# Editing a nanobody against an Acinetobacter acetyltransferase

An isoleucine on one of the target's strands lay beneath a cluster of greasy side chains from the starting nanobody. That target was an N-acetyltransferase domain-containing protein from Acinetobacter, possibly just one domain of it. Every structure and every change in binding described here was predicted, not measured.

Target: MYQVKHGCWDQLQQDAKLIRTQVFICEQGITEADEWDDQDVISQHFVIYDQDQPIATARLLQNHSVGRVAVVKVYRG

Starting nanobody: QVQLQESGGGLVQAGGSLRLSCAASGSIADYDLVGWYRQAPGKQREFVAISLLGFTFYAGSVKGRFTISRDNAKNTVYLQMNSLEPEDTAVYYCNVQKSYREYWGQGTQVTVSA

Here is the predicted structure of the unmutated complex.
């Protein structure tokens, strides 16, 4: 059964960065400069876990946009 | 590329309910996130509800009143809206996302009268 945490960047950045690096940078070839911006520190973040393993993340901006949606490859539908 | 078409909007009195549907031309199972946004006249488009891997998240203003769901077999996303208020009046848009790619529907008008 999956679990979810949500909160600020200080709480979730390690797990969110792990997923986004794997999905956007390693798989899709997005550069570090394009992926990491100044919005993470002021946004709400969501991380989904399979037990203790982070498997998906999303970011909710202050303007109510949702983005940076990433799911680890083996967990994609 | 997927095409999204919303339906189910209309005029309803405060306290009423509506169910919005979003029909997709392709498989919504290929997308990681499905969601609903809304835009009232003169305001920015805002997040209403999203679903990611079976978890749902709601804007504070609609939590407890609205429910997002999806049926991958029917390629359809739903928004059940209960206890509607005049402040819920807006054009509602369906959205799907995978990675940096996202697609939007054309929108359906919901009008809640006092």
């Amino acid at each position: 059964m999956y679990q979810v945490k949500h909160g600020c960047w200080d709480q979730l950045q390690q797990d969110a960065k792990l997923i986004r690096t794997q999905v956007f940078i390693c798989e899709q070839g997005i550069t570090e400069a394009d992926e990491w911006d100044d919005q993470d520190v002021i946004s709400q973040h969501f991380v989904i876990y399979d037990q203790d393993q982070p498997i998906a993340t999303a970011r909710l901006l202050q303007n109510h946009s949702v983005g940076r949606v990433a799911v680890v490859k083996v967990y994609r539908g | 590329q997927v095409q999204l078409q919303e339906s189910g909007g209309g005029l309803v009195q405060a306290g009423g309910s509506l169910r919005l549907s979003c029909a997709a031309s392709g498989s919504i199972a290929d997308y990681d996130l499905v969601g609903w946004y809304r835009q009232a006249p003169g305001k920015q488009r805002e997040f209403v509800a999203i679903s990611l891997l079976g978890f749902t998240f709601y804007a504070g203003s609609v939590k407890g009143r609205f429910t997002i769901s999806r049926d991958n077999a029917k390629n359809t996303v739903y928004l059940q809206m209960n206890s509607l208020e005049p402040e819920d009046t807006a054009v509602y848009y369906c959205n799907v996302q995978k990675s940096y790619r996202e697609y939007w529907g054309q929108g359906t008008q919901v009008t809640v009268s006092a």

Numbering runs sequentially along each chain, not by an antibody scheme. A script chose the edits, all in the binder, and each trial was compared with the best design so far, called the reference. The starting nanobody was the first reference.

## 1. I50->V + F55->N

This CDR2 pair came out about level in the prediction. The shorter V50 only grazed the target's V66. N55 kept F55's contacts with the target's V4 and I48 but lost Y2 and Q3, while the binder's L53 picked up Y2, perhaps compensating. Neither edit was kept.

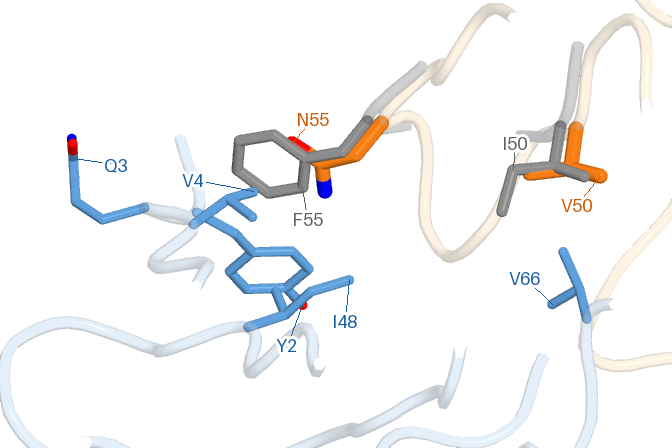
F55->N and I50->V beside the target's Y2, Q3, V4, I48 and V66, with old side chains gray, new ones orange and target residues blue. These views use one predicted model apiece and draw its polar contacts as dashes; the text counts only contacts that most of the models share.

## 2. D32->I

The variant came out far behind in the prediction. D32, in CDR1, had rested against the target's V71, and with isoleucine the model could not place the binder reliably. A greasy side chain might seem to suit a valine neighbor, so that contact does not explain the result.

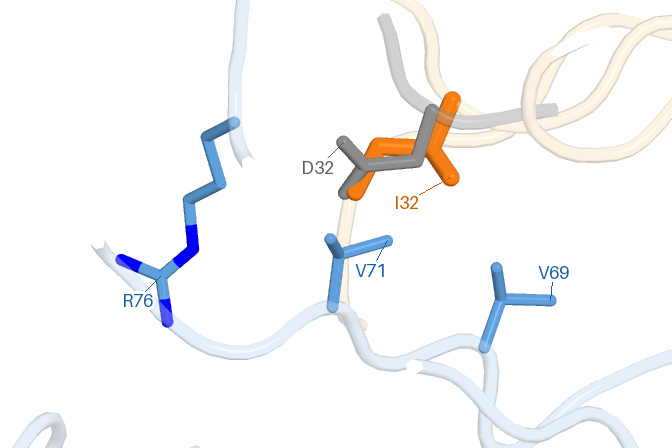
D32->I near the target's V69, V71 and R76.

## 3. F55->I + Q97->V

The prediction put this pair far behind. I55 kept most of F55's partners, losing the target's Q3. In CDR3, V97 touched the target's V69 but could not replace glutamine's hydrogen bond to the backbone of V66. The binder's S99 and Y100 also lost their hydrogen bonds to the target's Q28 and E35, so polar losses were a plausible cause.

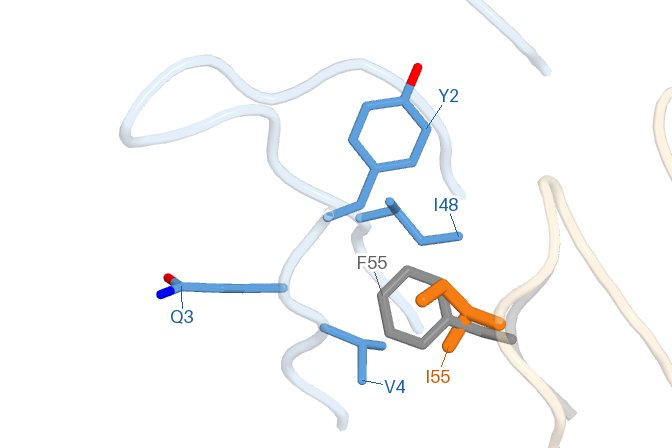
F55->I with the target's Y2, Q3, V4 and I48.

## 4. L33->W + F57->V

Together these fell far behind in the prediction, with no dependable binding geometry. L33 had leaned on the target's V69, and F57 had covered its V4 and F46. Tryptophan may have crowded one patch, or valine underfilled the other, but the pair could not separate those possibilities.

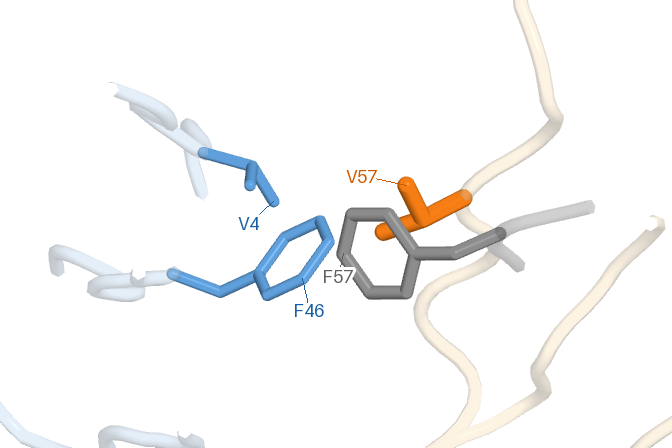
F57->V beside the target's V4 and F46.

## 5. Y31->F + Y100->I

This design finished far behind in the prediction. Position 31 made no lasting target contact before or after. Y100, in CDR3, had lain against the target's F24, I30 and R68 and hydrogen-bonded to E35, whereas I100 kept only F24. Lost reach and polarity at 100 seemed the likelier cause, though that edit was not isolated.

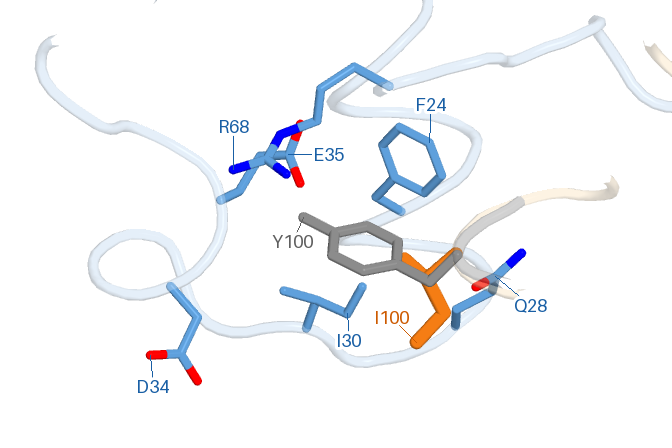
Y100->I among the target's F24, Q28, I30, D34, E35 and R68.

## 6. Y100->T

Threonine came out far behind in the prediction, and the binder's placement became uncertain. It retained a hydroxyl, but probably on too short a side chain to span the target's F24, I30 and E35 as tyrosine had.

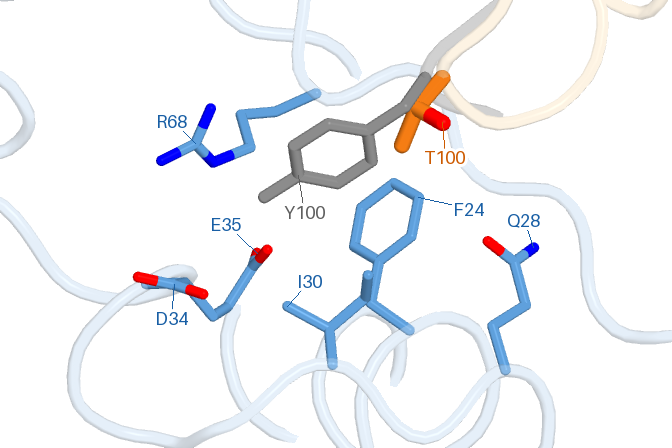
Y100->T laid onto the earlier design's pose, near the target's F24, I30, E35 and R68.

## 7. D32->Y + L53->I

The pair landed behind in the prediction. Y32 kept the target's V71, added V69 and hydrogen-bonded to R76. However, I53 held only the target's I48, giving up I55 and V71. The binder's framework residues Y37 and F47 also lost hydrogen bonds to the backbone of the target's V66 and H64. Those losses may have outweighed the new contacts.

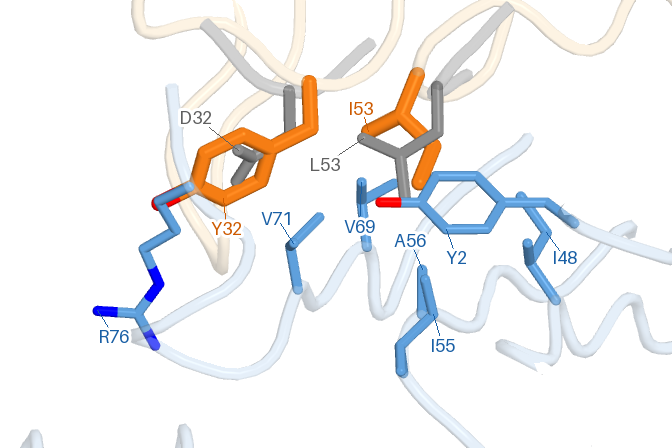
L53->I and D32->Y with the target's I48, I55, V69, V71 and R76.

## 8. L52->T

The prediction left this edit far behind, without a trustworthy pose. L52, in CDR2, had nestled against the target's I48. Smaller, more polar threonine probably covered that hydrophobic surface poorly.

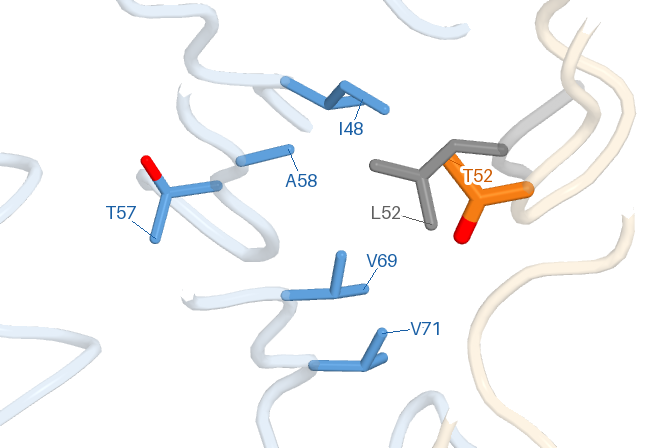
L52->T near the target's I48, T57, A58, V69 and V71.

## 9. L53->G

Glycine came out far behind in the prediction, and no convincing complex emerged. It removed the side chain that had bridged the target's I48, I55 and V71, and may also have loosened CDR2.

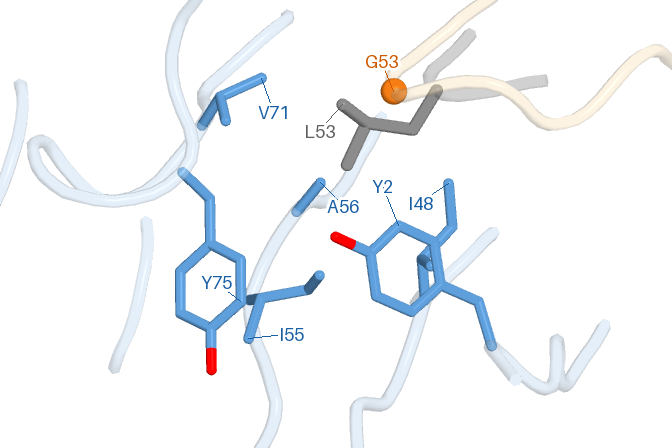
L53->G beside the target's I48, I55 and V71.

## 10. D32->N + Y100->D

These edits ended far behind in the prediction, with the binding mode unresolved. Aspartate at 100 replaced tyrosine's broad surface with a short acid, likely a poor partner for the target's E35. N32 also removed a charge beside the target's V71, so neither edit could be blamed alone.

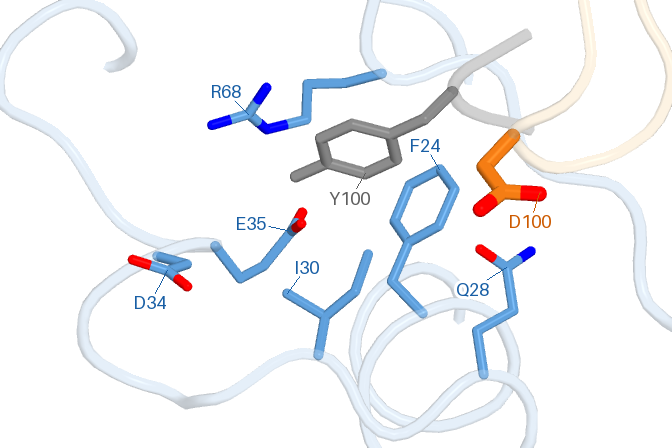
Y100->D among the target's F24, I30, D34, E35 and R68.

## 11. I28->L + Y100->R

This pair came out ahead in the prediction. Position 28, in CDR1, had no persistent target contact either way. R100 preserved tyrosine's contacts with the target's F24, I30 and R68, and formed a salt bridge with E35 in place of the hydrogen bond, despite the like charge of R68 nearby. Arginine's long stem and charged tip offered a plausible explanation, though L28 may have contributed. Both edits entered the reference.

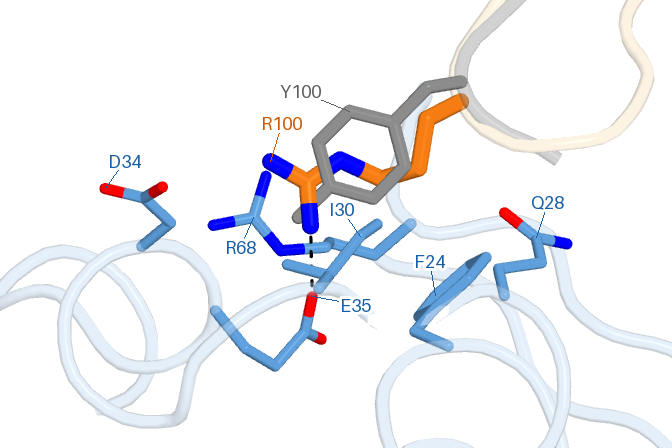
Y100->R with the target's F24, I30, E35 and R68.

## 12. L52->Y

Tyrosine fell far behind in the prediction. It kept the target's I48, reached T57, A58 and V69, and hydrogen-bonded to the backbone of T57 and A70. Meanwhile the binder's I50 lost the target's V66, and L53 lost I55. The larger ring may have gained its contacts by displacing its neighbors.

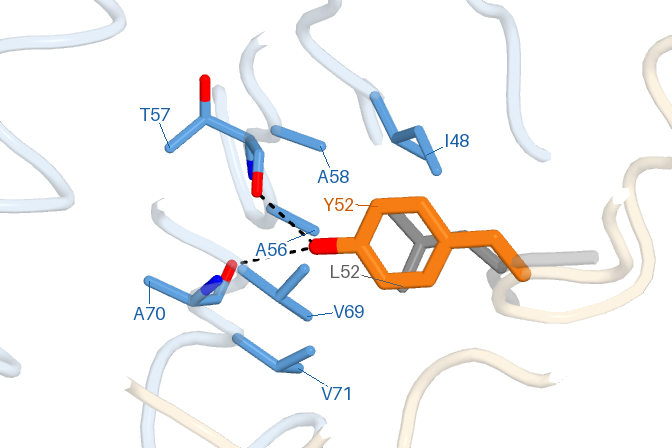
L52->Y among the target's I48, T57, A58, V69 and A70.

## 13. A29->S

The prediction stayed essentially level. Both alanine and serine merely brushed the target's G77, so the added hydroxyl apparently found little to do. The reference kept A29.

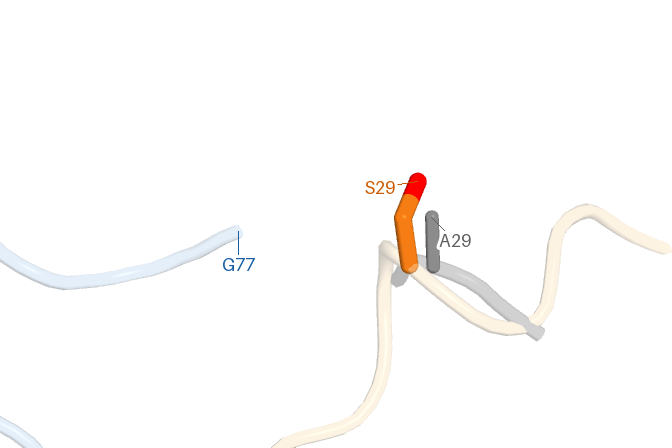
A29->S next to the target's G77.

## 14. L52->N

Asparagine finished far behind in the prediction, and the model found no reliable arrangement. Although close to leucine in size, it offered a polar amide where leucine had met the target's I48. With threonine and tyrosine, this suggested that both shape and hydrophobicity mattered here.

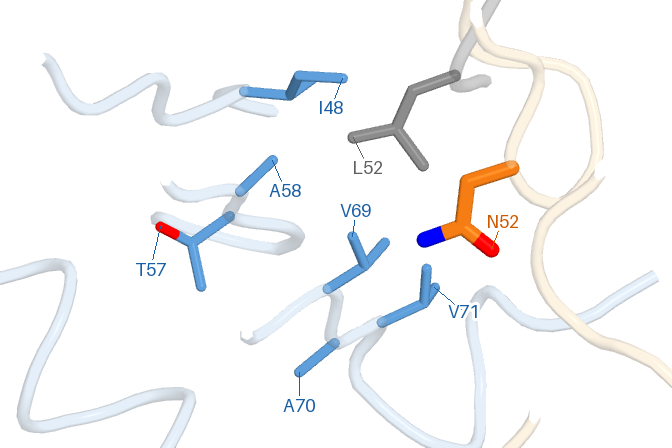
L52->N near the target's I48, T57, A58 and V69.

## 15. K98->N

This CDR3 edit moved ahead in the prediction. K98 had made no stable target contact, and N98 only skimmed the target's V69. Next door, the binder's S99 gained the target's F24, and R100 gained Q28. Elsewhere, the binder's Y37 and I50 let go of the target's V66, and F47's backbone-to-backbone bond with H64 gave way to a different hydrogen bond with that histidine. The benefit may have been indirect, through a resettled loop. N98 joined the reference.

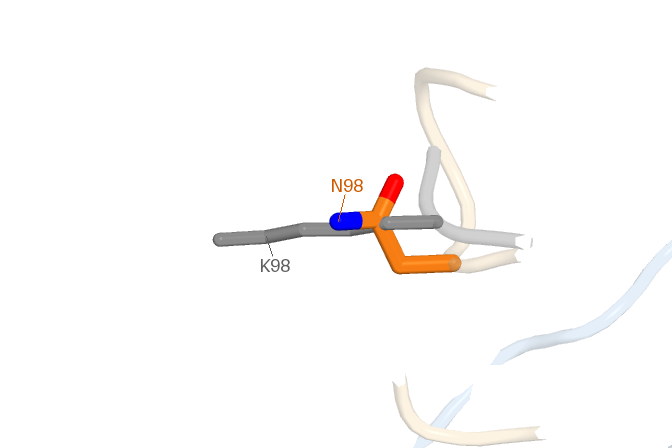
K98->N, with no target residue close enough to be drawn.

## 16. L52->Y

On the updated reference, tyrosine again came out far behind in the prediction. This time it left the target's I48 for V69, A70 and V71. The binder's L53 traded the target's I55 for V71, and F47 lost its hydrogen bond to H64. As before, the ring appeared to disturb the surrounding fit.

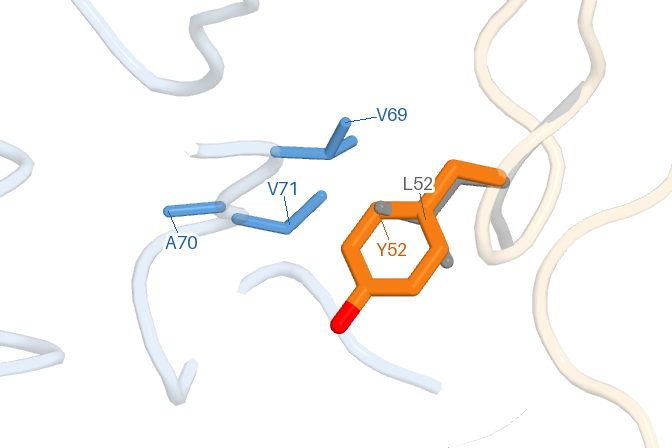
L52->Y by the target's V69, A70 and V71, with the old binder laid onto the new pose.

## 17. Q97->E

Glutamate came out behind in the prediction. It still touched the target's V69 but lost the hydrogen bond to the backbone of V66, probably because it lacks glutamine's amide donor. The binder's Y37 and I50 regained the target's V66, while F47 lost its bond to H64. The reference kept Q97.

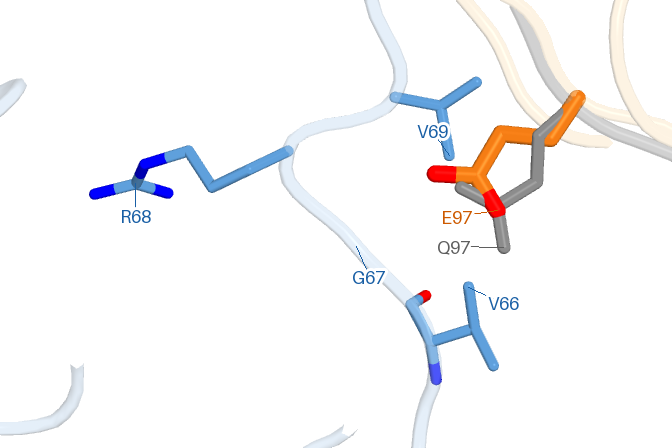
Q97->E beside the target's V66, G67, R68 and V69.

## The final design

The best design carried I28->L + K98->N + Y100->R. It came out far ahead of the start in the prediction, with a confidently modelled interface.

Final nanobody: QVQLQESGGGLVQAGGSLRLSCAASGSLADYDLVGWYRQAPGKQREFVAISLLGFTFYAGSVKGRFTISRDNAKNTVYLQMNSLEPEDTAVYYCNVQNSRREYWGQGTQVTVSA

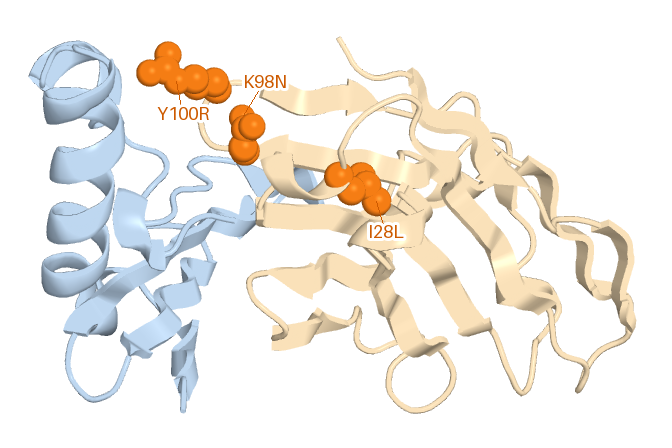
The whole final complex, with the target pale blue, the binder pale orange and side chains that differ from the start as orange spheres.

## What this target wants

The predictions favor a hydrophobic CDR2, with the binder's L52 and L53 over the target's I48 and I55. Binder F55 and F57 extended that cover to the target's Y2, V4 and F46, although an aromatic at 55 did not appear essential. Alongside, the binder's D32 met the target's V71, L33 met V66 and V69, and framework E46 and F47 met H64.

In CDR3, the predictions favor an amide at 97 for the backbone of the target's V66, asparagine over lysine at 98, and a long side chain with a polar tip at 100. Binder R100 reached the target's E35 when introduced, though its clear partner in the final model was Q28, which also hydrogen-bonded to the binder's S99.

They argue against small, polar or bulky replacements at 52, glycine at 53, isoleucine at 32, an acid at 97 and short side chains at 100. They also caution against adding contacts at one position at the expense of its neighbors.